# Fitting a helical minibinder to the PPC domain of AHL21

The target was the PPC domain of AT-hook motif nuclear-localized protein 21 (AHL21) from Arabidopsis thaliana. Its binding site lay across a set of beta strands and their adjoining loops, a surface that mixed hydrophobic side chains with serines, threonines and glycines.

Target sequence: ANTLRAHILEVGSGCDVFECISTYARRRQRGICVLSGTGTVTNVSIRQPTAAGAVVTLRGTFEILSLSGSFLPPPAPPGATSLTIFLAGAQGQVVGGNVVGELMAAGPVMVMAASFTNVAYERLPLDEHEEHLQSGG

The starting design was a minibinder of 66 residues, with two helices joined by a loop.

Starting sequence: SLEEILEMIDEEKKEIEREMYAFAAFLTDPEDLREFKRLLDILYEVVRVLVEKVKKRFKEREEANN

Folding the sequences together gives this model.
């Protein structure tokens, strides 16, 4: 039963959490549904859910309260990958939104995720491999 | 505000839940279906804990302001 699998993923300090999960999905050719995350991140940019869609860069180190979203390995439909985060600052301030750009780990970040067999995404027409087989005839 | 954050959390929970059910349409093995149910239970627990953590931080900020 390899269609659905639970994971605990550790992302090392100084690594880009977004890129690490994206790379993992690509290497495994599996979709990743992120359910939870713990740890600390630094200098995070997020898009808030206001009508303007403003991007805010949060200077300094923040505690992850929640990390959630999905990653599909390329080739994938537009909008198939997203990551939402909720953060707490040192003074207890809470902020959340869609991660924009890097999500840099300030210490180890632990991610709880489920992986699933990716649905094959194919763009038609296929390239010349069928023609390749038939070209001798 | 607390109300805005809680609304964001609820919307994200619904989005993740919808994505999980869409994937479940491809599951046929009873073991995979049982694991799917466990992951749903985990999602609900994670959200419950997140809501509690957020409310705690807002309460702590209110106390610091008084």
């Amino acid at each position: 039963a390899n269609t659905l699998r639970a994971h605990i993923l550790e992302v090392g300090s100084g690594c880009d959490v977004f890129e690490c999960i994206s790379t993992y999905a690509r290497r495994r050719q599996r979709g990743i549904c992120v359910l939870s995350g713990t740890g600390t991140v630094t200098n995070v940019s997020i898009r808030q859910p206001t009508a303007a869609g403003a991007v805010v860069t949060l200077r300094g180190t923040f505690e992850i309260l929640s990390l959630s979203g999905s990653f599909l390995p390329p080739p994938a439909p537009p909008g198939a990958t997203s990551l939402t985060i909720f953060l707490a600052g040192a003074q207890g301030q809470v902020v959340g939104g869609n991660v924009v750009g890097e999500l840099m780990a300030a210490g180890p970040v632990m991610v709880m995720a489920a992986s699933f067999t990716n649905v094959a995404y194919e763009r038609l027409p296929l390239d010349e491999h069928e023609e390749h087989l038939q070209s001798g005839g | 505000s607390l109300e805005e954050i809680l609304e964001m959390i609820d919307e994200e929970k619904k989005e993740i839940e919808r994505e999980m059910y869409a994937f479940a349409a491809f599951l046929t093995d009873p073991e995979d279906l049982r694991e799917f149910k466990r992951l749903l239970d985990i999602l609900y627990e994670v959200v419950r804990v997140l809501v509690e953590k957020v409310k705690k931080r807002f309460k702590e900020r209110e106390e610091a302001n008084n």

Everything said here about structures and binding comes from computed predictions rather than measurements. Each mutant was built from, and compared with, the best design so far, called the reference. Target residues are labelled as such, and all others belong to the binder.

## The helical faces and the connecting loop

Carrying Glu19 to Ala and Phe23 to Met, both in helix 1, the binder was predicted to bind better than the starting design. Glu19 had hydrogen-bonded to target Ser70, whereas alanine made no lasting contact. Phe23 had rested against target Thr3, Leu4 and Phe116, of which methionine kept only Phe116. Asp32 also lost its hydrogen bond to target Thr3. These losses did not explain the gain, though removing a charge from a partly buried position may have helped. This mutant became the reference.

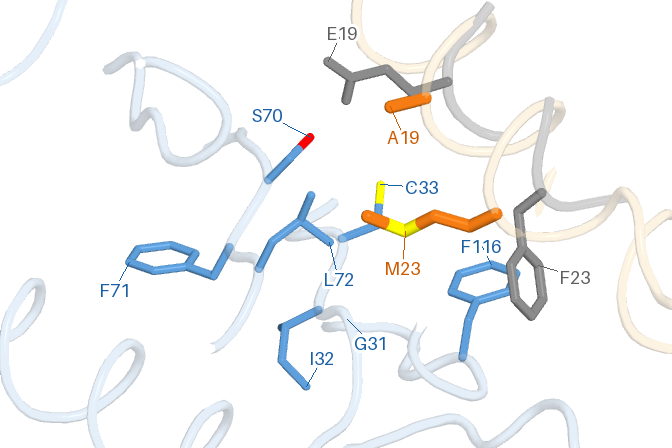
Phe23 to Met and Glu19 to Ala, with old side chains in gray, new ones in orange, and target residues including Cys33, Ser70 and Phe116 in blue. The close-ups each come from a single predicted structure, whose polar contacts are dashed; only those that persist from model to model count as bonds in the text.

The predicted affinity for Ile9 to Leu, Ala19 to Met, Leu50 to Ala and Arg57 to Leu showed a slight improvement over the reference. Leu9 stayed on target Phe86, and Met19 reached target Cys33 and Ser70, plausibly filling space that alanine had left empty. In helix 2, Ala50 lost target Phe86 and only grazed target Leu65 and Ser66. Position 57 gave up a salt bridge with target Glu63 and settled against the hydrophobic target residues Leu65 and Val94. No single replacement could be credited, and all four were carried forward.

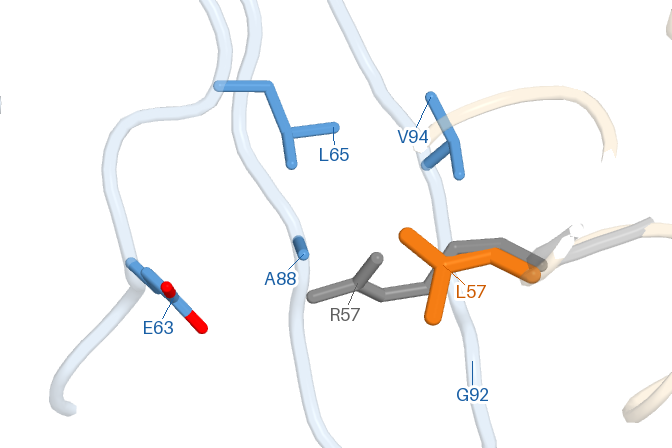
Arg57 to Leu beside target Glu63, Leu65 and Val94.

Making Glu12 to Ser, Ile16 to Ser and Phe58 to Val left predicted binding about where it was. Glu12 had hydrogen-bonded to target Ser68 and Thr84, and the shorter serine kept only the Ser68 bond. Ile16 had covered target Cys33, Ser68 and Gly69, while Ser16 hardly reached the surface. Val58 lost the contact with target Val94. New contacts, including a backbone hydrogen bond between Met23 and target Asn118, may have compensated. The reference was unchanged.

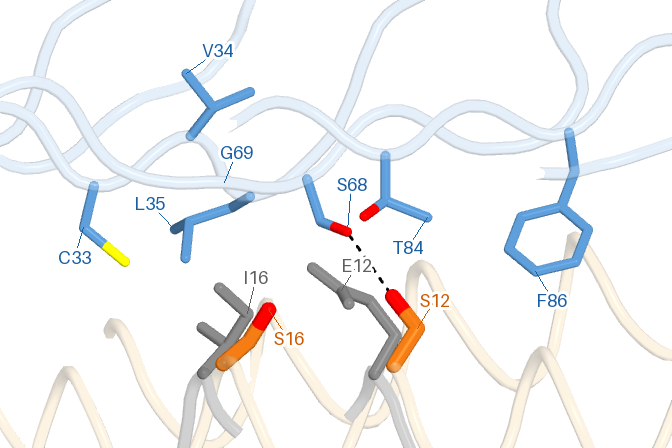
Ile16 to Ser and Glu12 to Ser near target Cys33, Ser68 and Thr84.

With Leu27 to Tyr and Phe36 to Tyr, the binder was expected to grip the target slightly less well. In the loop, Leu27 had touched target Thr3 and Leu4. Tyrosine extended this to target Asn2 and Phe116 and hydrogen-bonded to target Thr3 and Thr117. In helix 2, however, Tyr36 loosened the contact with target Leu4, and Val54 left target Val94. Richer loop contacts did not add up to a better design, and the mutant was set aside.

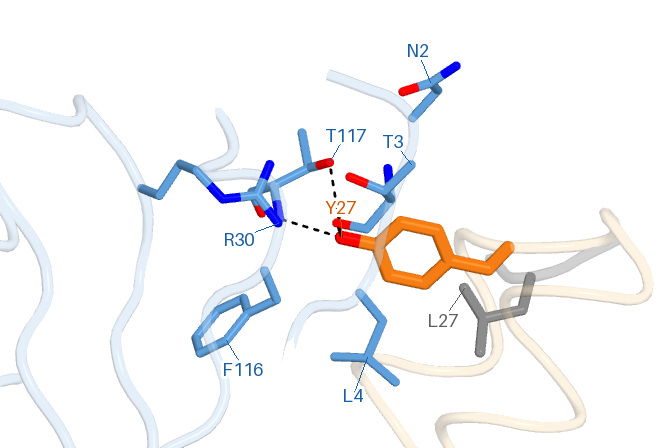
Leu27 to Tyr among target Thr3, Leu4, Phe116 and Thr117.

## The strands around target Ser68 and Phe86

The mutant with Ile16 to Tyr and Lys53 to Ile was computed to have sharply lower affinity. In the reference, Ile16 lay close over target Gly69, and Lys53 leaned on target Leu65. The mutant could not be placed reliably, so its contacts were unknown. A tyrosine ring may have been too bulky so near the strand. Neither replacement was kept.

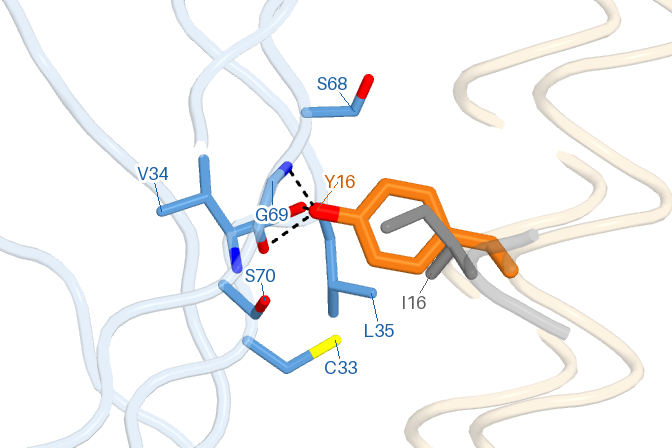
Ile16 to Tyr with target Cys33, Ser68 and Gly69.

When the binder underwent Leu9 to Phe and Phe26 to Tyr, its complex was predicted to form far less readily. Phe9 retained target Phe86 and added target Ser66, while Tyr26, at a previously unengaged loop position, brushed target Val119. Meanwhile Ile5 lost target Phe86, Met8 lost target Gly96, and Glu12 lost its bond to target Thr84. The larger ring may have levered this stretch of helix 1 out of place. The reference stood.

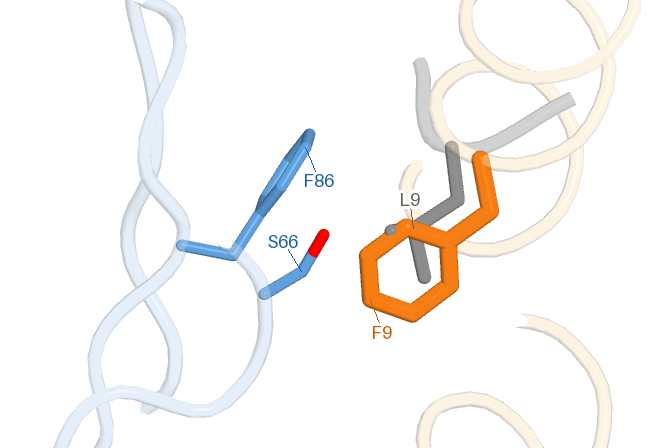
Leu9 to Phe next to target Ser66 and Phe86.

Carrying Glu12 to Ala, Ala24 to Gly, Phe26 to Gly and Val46 to Ala, the binder was modelled to bind much like the reference. Ala12 could not make glutamate's hydrogen bonds, the glycines only skimmed the target, and Ala46 still met target Ser36. Met19 lost its contacts, but Met20 gained target Phe116 and Met23 gained target Leu72, perhaps an even trade. The mutant was not adopted.

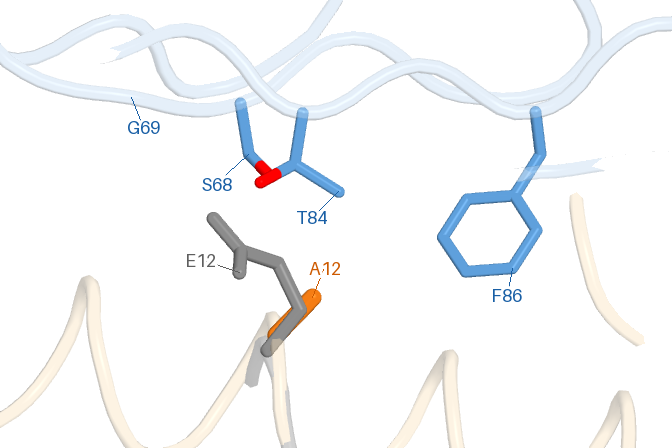
Glu12 to Ala near target Ser68, Thr84 and Phe86.

## The patch around target Leu4 and the neighbouring strands

The computed affinity for Leu27 to Asn, Asp32 to Val and Leu39 to Ile showed a steep decline from the reference. Both leucines had lain against target Leu4, with Asp32 lightly touching it. No dependable binding arrangement emerged for the mutant. A polar asparagine and a differently branched isoleucine might have disrupted this small hydrophobic cluster. All three replacements were dropped.

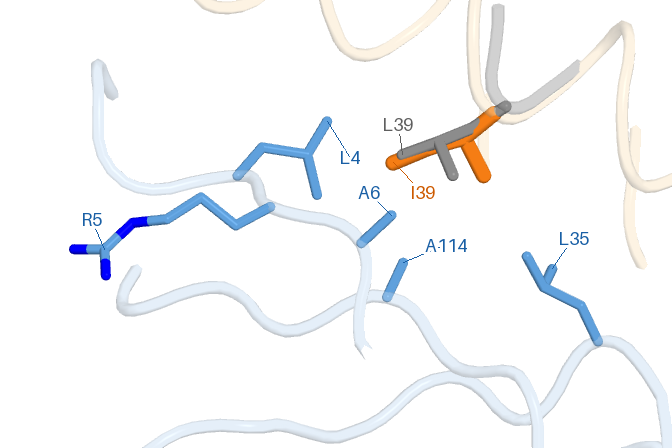
Leu39 to Ile with target Leu4, Ala6, Leu35 and Ala114.

Making Ile16 to Leu, Asp32 to Tyr, Val46 to Leu and Lys53 to Met sent predicted binding far down. The original residues had spanned the site, from target Leu4 through Gly69 and Ser36 to Leu65. The mutant's position on the target was too uncertain for contacts to identify a cause, and the reference was retained.

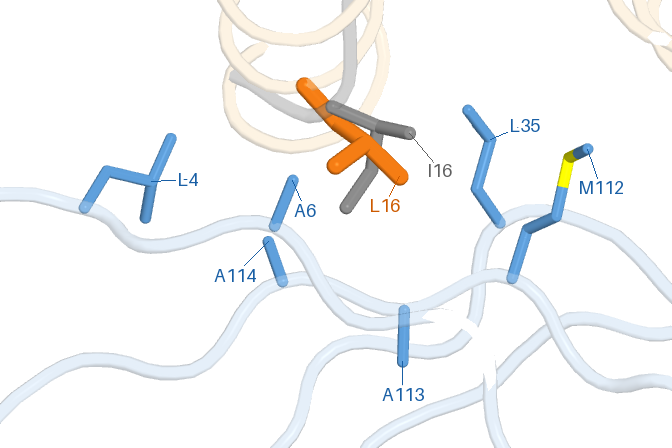
Ile16 to Leu, with the old binder laid onto the new pose, near target Leu4, Leu35 and Met112.

## Helix 1 over target Cys33, Gly69 and Thr84

With Met8 to Val, Leu9 to Ile, Ile16 to Gln and Arg61 to Tyr, the binder's modelled grip was much weaker. Val8 lost target Gly96, Ile9 kept target Phe86, and Tyr61 lost arginine's light touch around target Gly92. Gln16 hydrogen-bonded to the backbone of target Val34 and Gly69, but neighbouring Met19 came away from target Cys33 and Ser70. Burying an amide costs it its bonds to water, so the new hydrogen bonds may have offered little net return. The mutant was discarded.

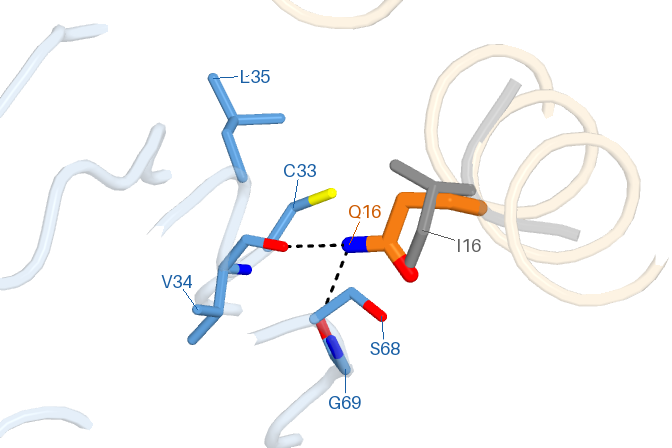
Ile16 to Gln over target Cys33, Val34 and Gly69.

The mutant with Glu12 to Ala and Phe26 to Gly was predicted to have greatly reduced affinity. It removed the side chain that had bonded to target Ser68 and Thr84, along with a loop ring that had no stable contact, and it yielded no trustworthy pose. Both replacements had been tolerated alongside Gly24 and Ala46, a difference the contacts did not explain. The reference stayed.

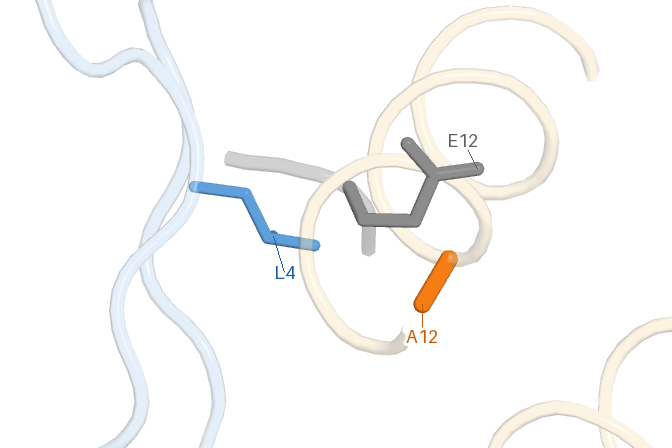
Glu12 to Ala, with the old binder laid onto the new pose, near target Leu4.

After Ile16 to Trp and Ile42 to Trp, the complex was expected to form much less readily. Trp16 traded target Ser68 and Gly69 for target Leu35 and a hydrogen bond to the backbone of target Val34. Trp42 kept target Met112 and spread onto target Ala6, Ile8 and Leu35. Yet Glu12 lost its bond to target Thr84, Met19 left target Ser70, and Leu27 left target Leu4, suggesting that the large rings disturbed the seating of the helices. Neither was kept.

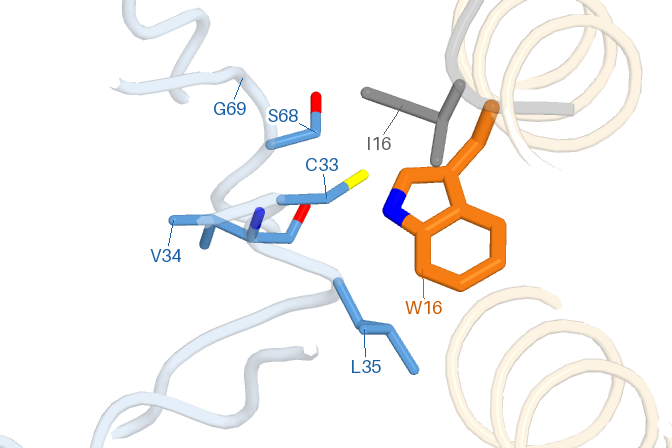
Ile16 to Trp beside target Cys33, Val34 and Leu35.

Carrying Glu12 to Ala and Ile16 to Ala, the binder was predicted to bind about as well as the reference. Ala12 touched target Thr84 without hydrogen bonding, and Ala16 only grazed target Cys33, where Met20 took over from Met19. As with the serines, small side chains appeared acceptable here, but the reference did not change.

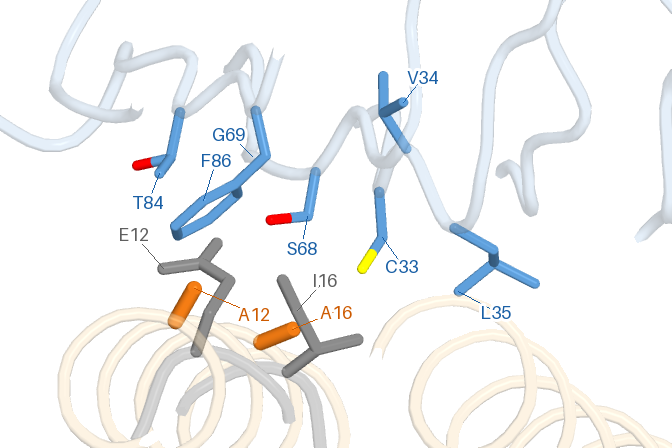
Glu12 to Ala and Ile16 to Ala with target Cys33, Ser68 and Thr84.

## Both helices and the edge near target Glu63 and Val94

The predicted affinity for Glu12 to Ala, Lys53 to Arg and Val54 to Ile showed an improvement over the reference. Ala12 again gave up glutamate's hydrogen bonds and rested on target Thr84. Arg53 preserved lysine's contact with target Leu65 and added a salt bridge to target Glu63, the former partner of Arg57. Ile54 presented a larger hydrophobic side chain to target Val94, and Met23 gained target Gly31 and Leu72. Charge pairing and closer packing may both have contributed. This mutant became the reference.

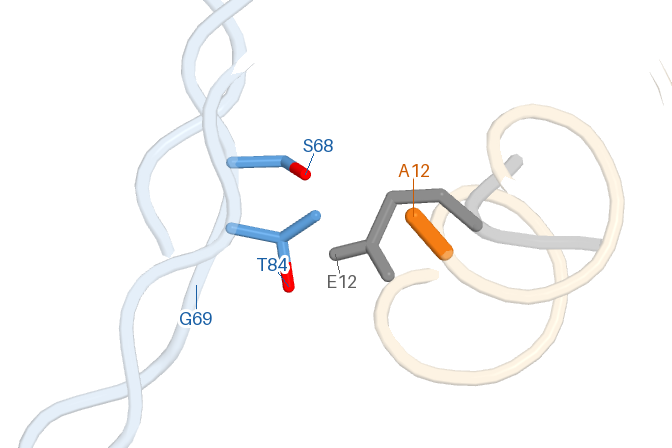
Glu12 to Ala near target Ser68, Gly69 and Thr84.

Making Ile5 to Phe, Leu9 to Ile, Lys37 to Arg and Val46 to Ala brought computed binding down. Phe5 still met target Phe86, Val94 and Val95, Ile9 kept target Phe86, Ala46 kept target Ser36, and position 37 remained unengaged. Elsewhere, Ala12 left target Thr84 and Asp32 lost a hydrogen bond to target Thr3. The contacts suggested a shift without revealing its cause, and the mutant was set aside.

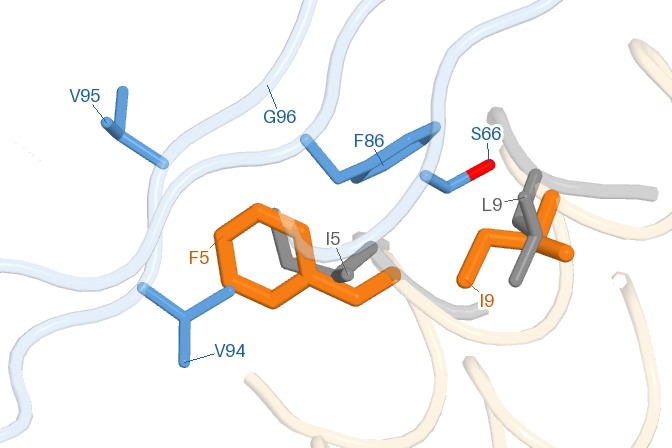
Ile5 to Phe and Leu9 to Ile around target Phe86, Val94 and Val95.

With Ile16 to Asn, Arg53 to Lys and Arg61 to Ala, the binder was modelled to grip about equally well. Asn16 exchanged packing against target Ser68 and Gly69 for a hydrogen bond to the backbone of target Val34. Lys53 lost the salt bridge, and Ala61 lost target Gly92 and Gln93, while Phe26 picked up target Asn118 and Val119. The salt bridge thus seemed dispensable in this combination. The reference was retained.

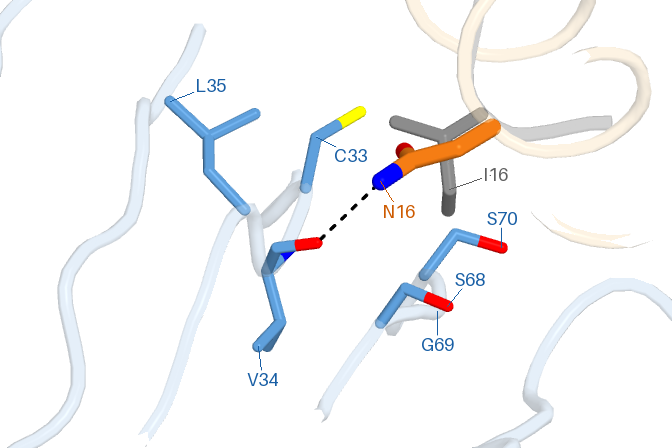
Ile16 to Asn with target Val34, Ser68 and Gly69.

The combination of Leu9 to Asn, Met19 to Asp and Arg61 to His was predicted to lower affinity. Asn9 stayed against target Phe86, placing a polar amide on a hydrophobic ring. Asp19 hydrogen-bonded to target Ser70 but lost target Cys33. His61 swapped contact with target Gly92 and Gln93 for a hydrogen bond to the backbone of target Gln91. The new bonds apparently did not repay the loss of hydrophobic packing, and the mutant was not kept.

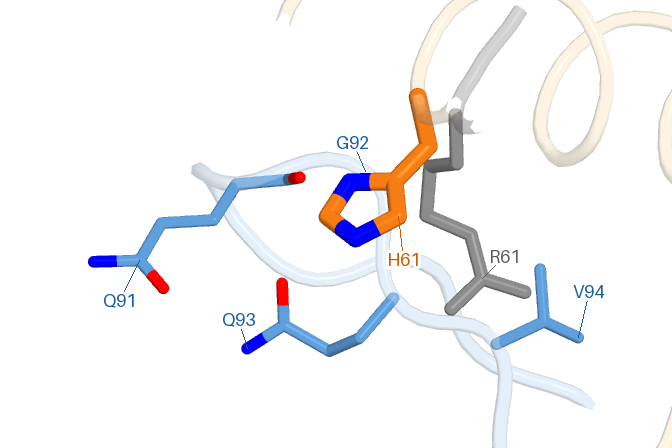
Arg61 to His beside target Gln91, Gly92 and Gln93.

## The whole interface

The best design was the reference that introduced Ala12, Arg53 and Ile54, on top of Leu9, Met19, Met23, Ala50 and Leu57. It was predicted to bind far better than the starting design, with a confidently modelled interface.

Final sequence: SLEEILEMLDEAKKEIERMMYAMAAFLTDPEDLREFKRLLDILYEVVRVAVERIKKLFKEREEANN

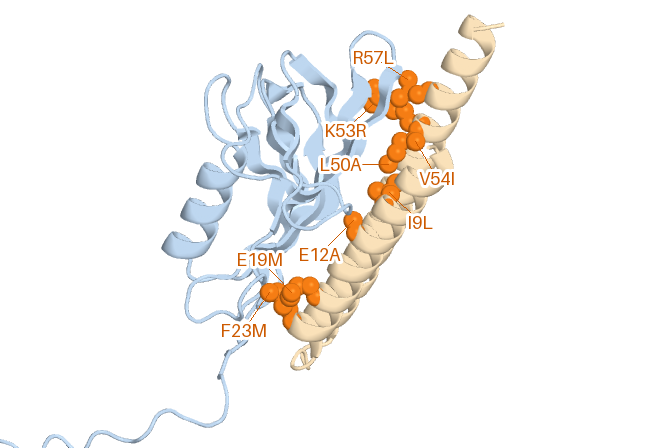
The final complex, with the target in pale blue, the binder in pale orange, and side chains that differ from the start as orange spheres.

The predictions favored a largely hydrophobic face of moderately sized side chains, although replacements always came in groups, so each preference was an inference. Ile5, Met8 and Leu9 surrounded target Phe86. Flexible methionines at 19, 20 and 23 covered target Cys33 and between them reached target Ser70, Leu72 and Phe116. On helix 2, Leu39, Leu43 and Val46 followed target Leu4, Leu35 and Ser36, while Ile54, Leu57 and Phe58 gathered around target Val94. Polar links sat at the margins, joining Asp32 to target Thr3 and Arg53 to target Glu63.

Over target Ser68 and Gly69, the predictions favored isoleucine or something smaller at position 16, and accepted alanine at 12 in most combinations. They disfavored mutants with an aromatic residue, glutamine or leucine at 16, a departure from leucine at 9, an acidic residue at 19, or an uncharged residue at 53. Above all, they favored keeping both helices well seated over adding bulk or hydrogen bonds at any one position.